# Minibinder design against acylphosphatase

The target was acylphosphatase from Coriobacteriales.

Target sequence: MAAGAMDVDEVIARWDIDEPVRLALTFCGTVQGVGFRWTTQALARAAGVGGWVRNEDDGTVSSELQGTGHAVCRVLAGLRDQFADARSSYEFLRRMGLGFSVASCERMPLSGASSHPDLEVRA

Starting binder: LEELKRALEEAMYEIGRAYLREIRRLDEEGDVEAILALPKAFKRIKEAADRALRAIDEEMRRRRR

The two are predicted to dock like this:
Amino acid sequence: MAAGAMDVDEVIARWDIDEPVRLALTFCGTVQGVGFRWTTQALARAAGVGGWVRNEDDGTVSSELQGTGHAVCRVLAGLRDQFADARSSYEFLRRMGLGFSVASCERMPLSGASSHPDLEVRA
Amino acid sequence: LEELKRALEEAMYEIGRAYLREIRRLDEEGDVEAILALPKAFKRIKEAADRALRAIDEEMRRRRR
């Protein structure tokens, strides 16, 4: 659990709205090398969400997701479901979790380029 | 019971390391189908380990009385 980061459920609670949004997000935790970008793409495709996702040199994953607030939040909920740690009384099992947090989330103006449903996985 | 608990913990560490190696390879390859499936399987293994450890610990506590 990263200090100062948001739980993804907090982001969902704010943005699960019935209007188009474009969200710029940074994900932190064990997010590189675990299939996070590819999972984001698959979820975005299923939800009709456009944008891009990219590994950053500092170990985070950055993304822009555009769609209805509901559709974007379905992507976020899917990431939570795929990568959330199992709750356990046993520390060593908790340490095997691949959980993530949202280091930042900001709404951006809508973009025509991000209206395409095929989310781009960048390097 | 203590030996069984230790063996389960050791097995889980080994499984976790193997999982991390495989998911890294799949991430590099972009094998989306496997990437969606493998973490779910590992989560189920962790949940089963949690249940087994709870059962072992409860029996150990019962026997100390």

All structures and effects described here were predicted by models, and none was checked by experiment.

## The surface around target M96

Round 1 made G16F, K46R and E47R in the starting binder. G16 had no stable contact, K46 grazed target L93, M96 and G97, and E47 grazed target A86. The variant was predicted to bind better and became the template for further edits. F16 lay against target M96 and L98, and R46 against target L93 and M96, while R47 found no steady partner. Covering this hydrophobic patch probably helped.

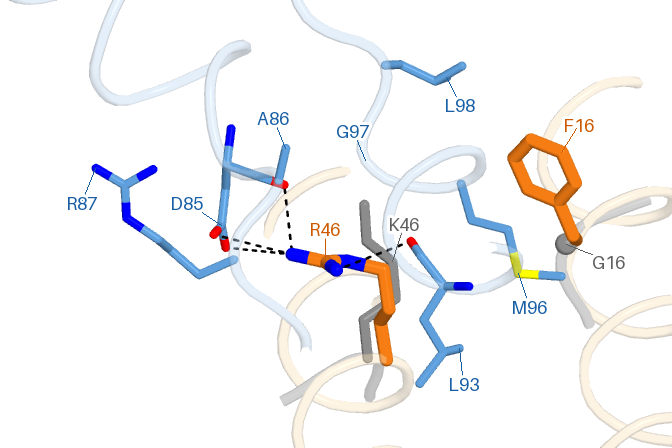
K46R and G16F near target L93, M96 and L98, with old side chains gray, new ones orange and target residues blue. These views use one predicted model apiece and draw its polar contacts as dashes; the text counts only contacts that most of the models share.

Round 2 tried F16A, V32I and K43M. F16 had covered target M96 and L98, V32 met target W38, and K43 hydrogen-bonded to the backbone of target D81 and Q82. The predicted effect was strongly negative. A16 no longer reached target L98, M43 traded its hydrogen bonds for contact with target D85, and I32 kept its partner. Either loss could have been responsible.

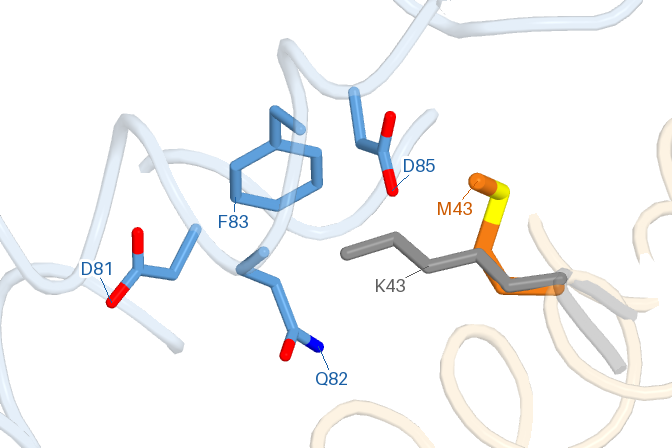
K43M beside target D81, Q82 and D85.

Round 3 combined I23M, R46Y and R47Y. I23 had touched target V34, R46 rested on target L93 and M96, and R47 was free. Predicted binding was about the same, so the template stayed. M23 kept its partner, and Y47 made only faint contact. Y46 hydrogen-bonded to the backbone of target A86, L93 and R94, but contacts lost by binder F42, K43 and A49 may have offset this.

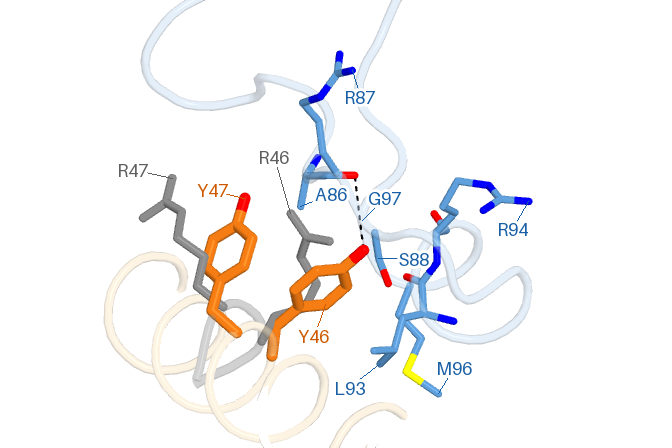
R46Y and R47Y near target A86, R87, L93 and R94.

## Target V34 to T39, and F92

Round 4 introduced E9K, R21E, I23M and R65Q. E9 had contacted target F92 and I23 target V34, while neither arginine had a partner. This design was predicted to bind better, and all four edits were carried forward. The edited positions gained no partners, though binder D50 and R54 now reached target S89. The contacts offered no clear explanation.

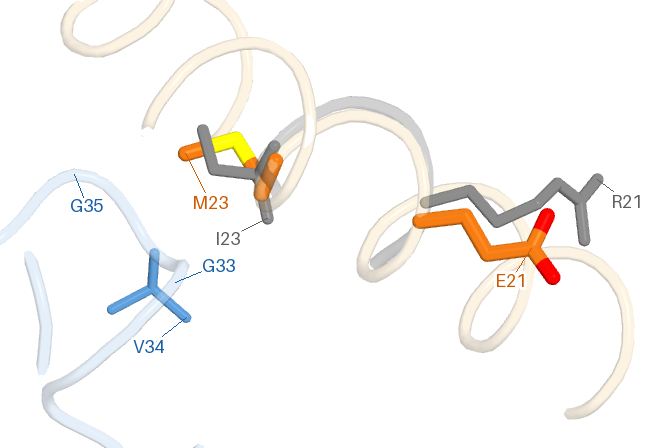
I23M and R21E, with target G33, V34 and G35.

Round 5 tested Y13R, E14A, V32T and R47E. Y13 had leaned on target F92 and M96, E14 was free, V32 met target W38, and R47 now formed a salt bridge with target D85. The predicted effect was neutral, and the edits were dropped. R13 and T32 only skimmed the target and E47 lost the bridge, suggesting that those contacts contributed little here.

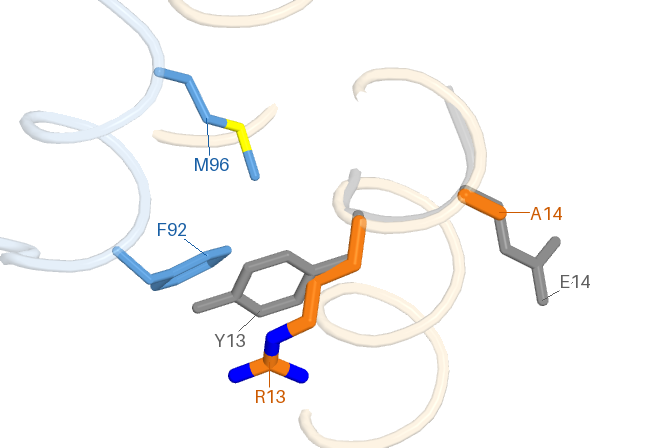
Y13R and E14A, with target F92 and M96.

Round 6 made Y13D, V32T and P39Q. Y13 had touched target F92 and M96, V32 target W38, and P39 target Q82. The predicted effect was positive, making this the template. Q39 still met target Q82 and added a hydrogen bond to target T39. T32 kept its partner, while D13 made little contact. The new bond, or removing a proline from the helix, may explain the gain, though P39Q was not tested alone.

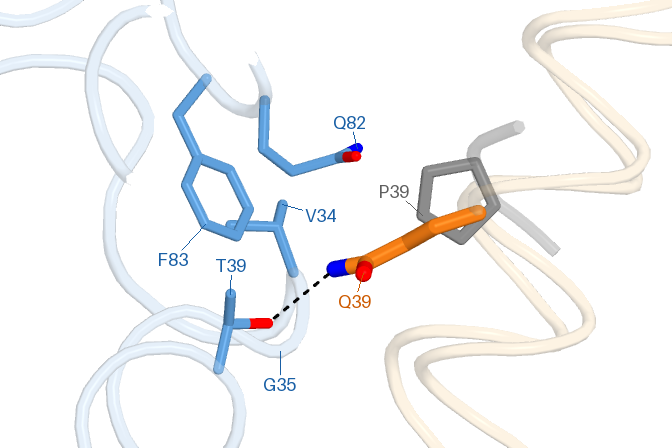
P39Q near target T39 and Q82.

## Target Y90 to M96 and neighboring contacts

In round 7 the edits were F16M, R46Y and L53F. F16 had covered target M96 and L98, R46 by now formed a salt bridge with target D85, and L53 sat against target Y90 and F92. The variant was predicted to bind far worse. M16 lost target L98 and Y46 lost the bridge. F53 reached target L93, while binder M12 lost target F92 and L93, perhaps crowded out by the larger ring.

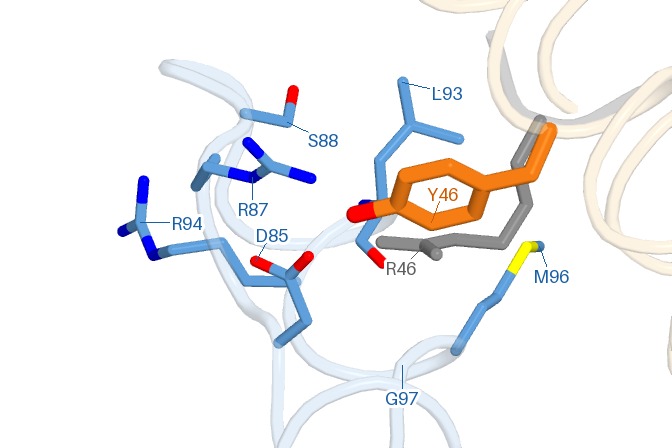
R46Y near target D85, L93 and M96.

Round 8 restored starting residues through K9E, D13Y and M23I. K9 had met target F92, D13 grazed target F92 and M96, and M23 met target V34. Predicted binding hardly changed, and the template was kept. E9 and I23 held the same partners and Y13 regained closer contact, so these positions seemed tolerant.

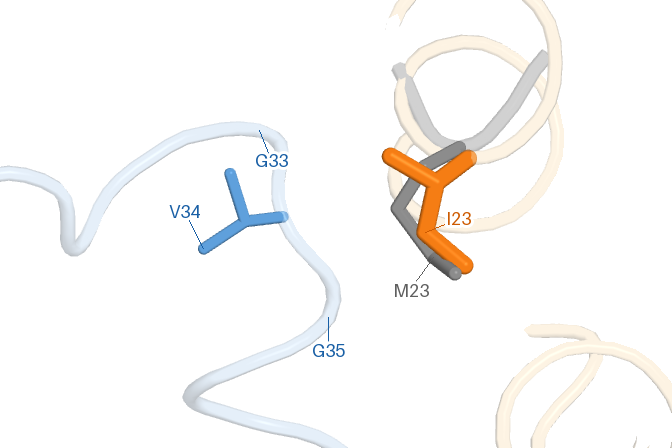
M23I beside target V34.

Round 9 brought M12R, L20V, M23V and Q39T. M12 had nestled among target F92, L93 and M96, and L20 brushed target G33, V34 and L98. M23 met target V34, and Q39 bonded to target T39. The predicted effect was strongly negative. The binder could not be placed reliably, leaving its contacts unknown. Putting a charge into the hydrophobic patch at binder position 12 was one plausible cause.

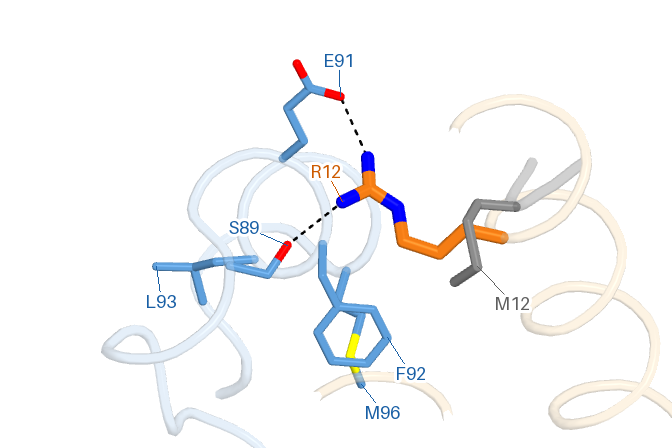
M12R, with target F92, L93 and M96.

Round 10 tried R24L, R46E, L53A and D57N. R24 had shared a backbone hydrogen bond with target G33, R46 bridged to target D85, and L53 and D57 both bonded to target Y90. The design was predicted to bind worse. All those bonds disappeared, although A53 and N57 still touched target Y90. E46 may also have been repelled by target D85.

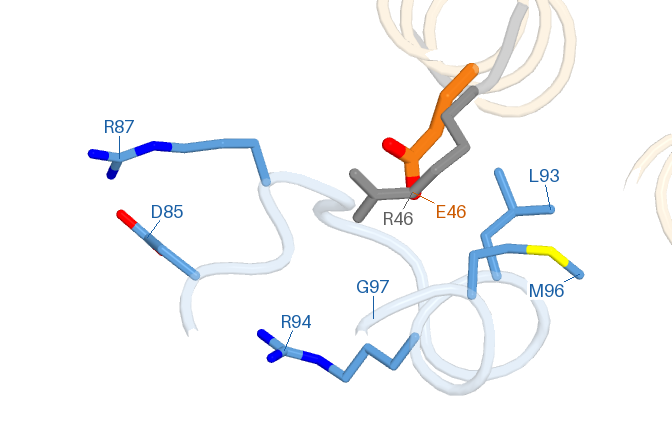
R46E near target D85, L93 and M96.

## The target loops at G33 and D85

Round 11 combined K9M, R24T, D27Y and D50N. K9 had touched target F92, and R24 bonded to target G33. D27 hydrogen-bonded to target G35 and W38 and formed a salt bridge with target R37, while D50 bonded to target S88 and S89. Predicted binding was far worse, with no dependable binding geometry. Replacing both aspartates may have loosened the hold on both loops at once.

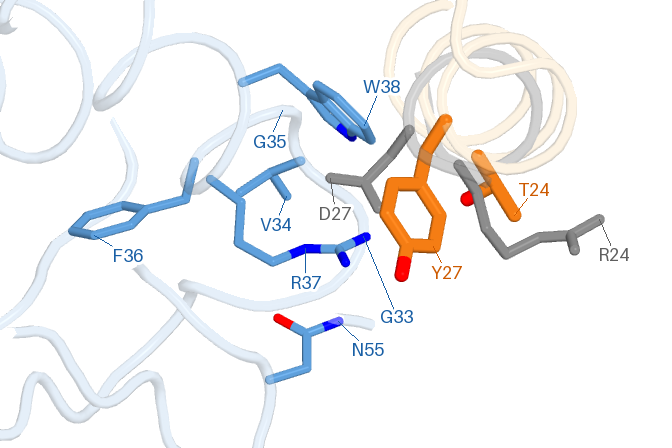
D27Y and R24T, overlaid on the template's pose, near target G33, G35, R37 and W38.

Round 12 made R46I, L53Y and R54L. R46 had engaged target D85, L93 and M96, while L53 and R54 bonded to target Y90 through their own backbones. The predicted effect was large and negative. I46 touched only target L93, both bonds to target Y90 vanished, and binder M12 lost target F92 and M96. Isoleucine could not replace arginine's polar contacts, and Y53 may have been too bulky.

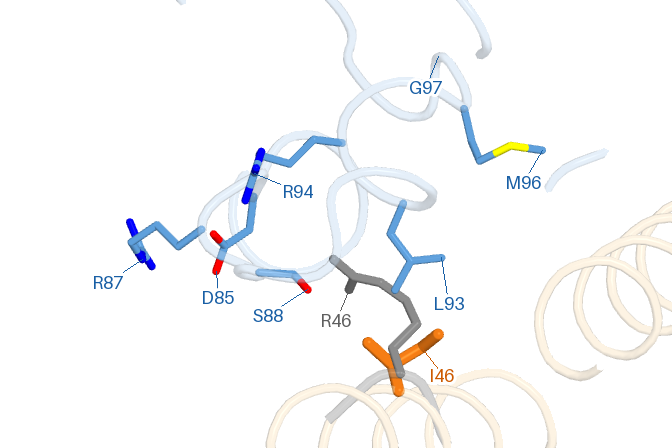
R46I near target D85, L93 and M96.

Round 13 tested D13R, T32V and R46K. D13 had skimmed target F92 and M96, T32 met target W38, and R46 bonded to target D85 and L93. The variant was predicted to bind about as well and was not adopted. R13 and V32 behaved like their predecessors, while K46 kept only target M96. A long, positive side chain therefore seemed to matter more than arginine's particular bonds.

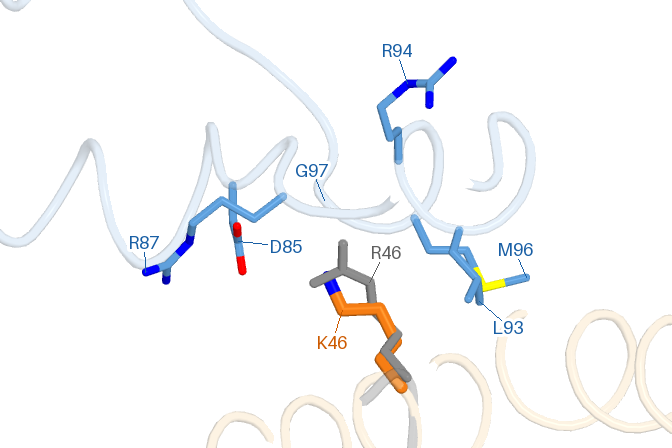
R46K near target D85, L93 and M96.

Round 14 introduced D27N, R54P and D57Y. D27 had paired with target R37, and R54 and D57 hydrogen-bonded to target Y90. This design was predicted to bind much worse. N27 kept its hydrogen bonds but lost the salt bridge, and P54 and Y57 touched target Y90 without bonding. These losses, along with proline's strain on the helix, could all have contributed.

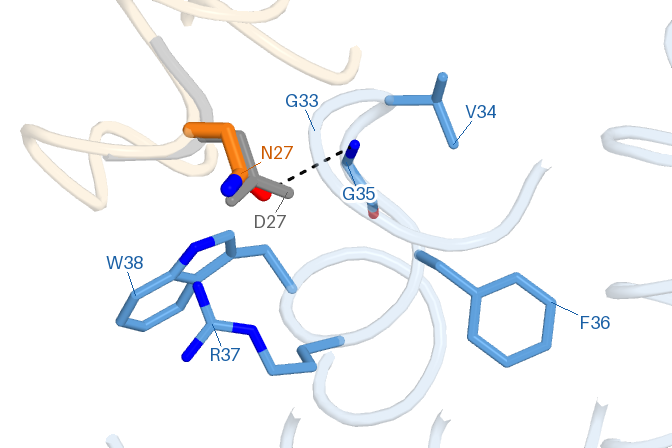
D27N beside target G35, R37 and W38.

The edits in round 15 were D13S, K43L and D50T. D13 had grazed target F92 and M96, K43 sat near the like-charged target R87, and D50 engaged target S88, S89, Y90 and L93. The predicted effect was negative. S13 and L43 made little contact, and T50 lost target S89 and L93. That loss possibly outweighed any relief of charge repulsion.

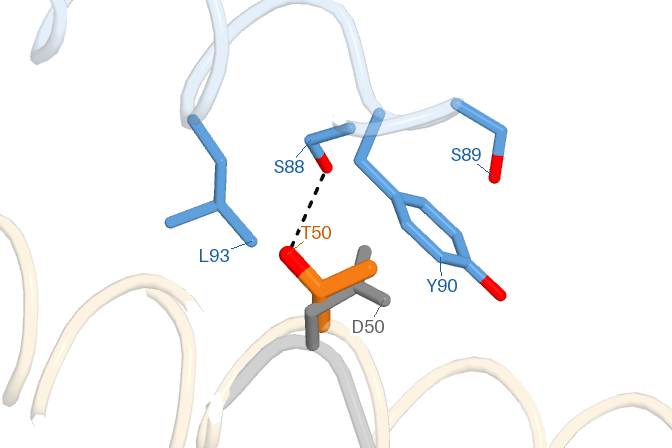
D50T among target S88, S89, Y90 and L93.

## Target Q82 and Y90

Round 16 tried Y19M, L53Q and R54V. Y19 had brushed target Q82, L53 rested on target Y90 and F92, and R54 bonded to target Y90. Binding was predicted to be far worse. The binder shifted, Q53 retained only target Y90, and M19 and V54 had no stable partners. Polar glutamine probably suited the aromatic surface poorly, and valine is a weak helix former.

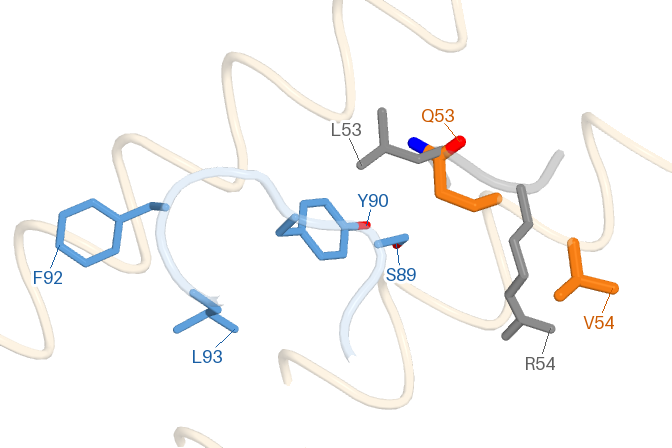
L53Q and R54V near target S89, Y90 and F92.

Round 17 combined Q39P, R47E and D57E. Q39 had bonded to target T39, R47 to target D85 and R87, and D57 to target Y90. A strongly negative effect was predicted. E57 kept its bond, but P39 and E47 lost theirs, and binder R46 parted from target D85. Since R47E had been tolerated in round 5, the returning proline or the combination seemed the likelier cause.

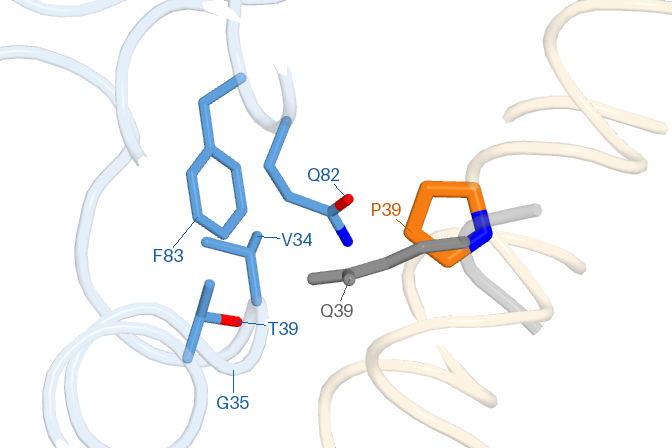
Q39P near target T39 and Q82.

Round 18 made K9L, F42R and R46A. K9 had touched target F92, F42 lay on target M96, and R46 engaged target D85, L93 and M96. The variant was predicted to bind worse. L9 made only faint contact, and A46 met only target F92. R42 gained target Q82 and L98, but binder M12 lost target L93 and M96, suggesting poorer coverage of the hydrophobic patch.

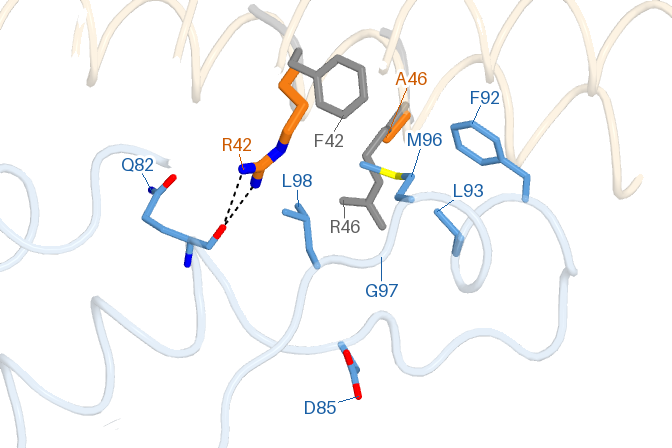
R46A and F42R near target Q82, D85, F92 and M96.

## The whole interface

The best design was the template from round 6, which was predicted to bind far better than the start. It carried E9K, Y13D, G16F, R21E, I23M, V32T, P39Q, K46R, E47R and R65Q.

Final binder: LEELKRALKEAMDEIFRAYLEEMRRLDEEGDTEAILALQKAFKRIRRAADRALRAIDEEMRRRRQ

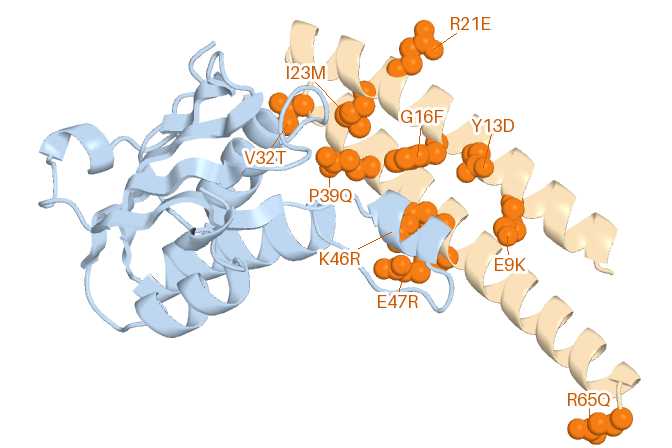
The final complex, with the target pale blue, the binder pale orange and side chains that differ from the start as orange spheres.

Because edits always came in groups, preferences at single positions remained inferences. The predictions favored hydrophobic cover for target F92, L93, M96 and L98, supplied by binder M12, F16, F42 and L53. Around this core they favored polar anchors: binder D27 against target G35 and R37, binder Q39 against target T39, and binder D50 and D57 along target S88 to Y90. Binder position 46 did well with a long, positive side chain, while positions 9, 13, 23 and 32 accepted some variation.

The predictions disfavored designs that put charge at binder position 12 or 42, shrank F16, removed the aspartate at 27 or 50, or placed proline at 39 or 54. They also favored keeping binder L53 and R54 against target Y90, avoiding smaller, polar or aromatic replacements for that leucine.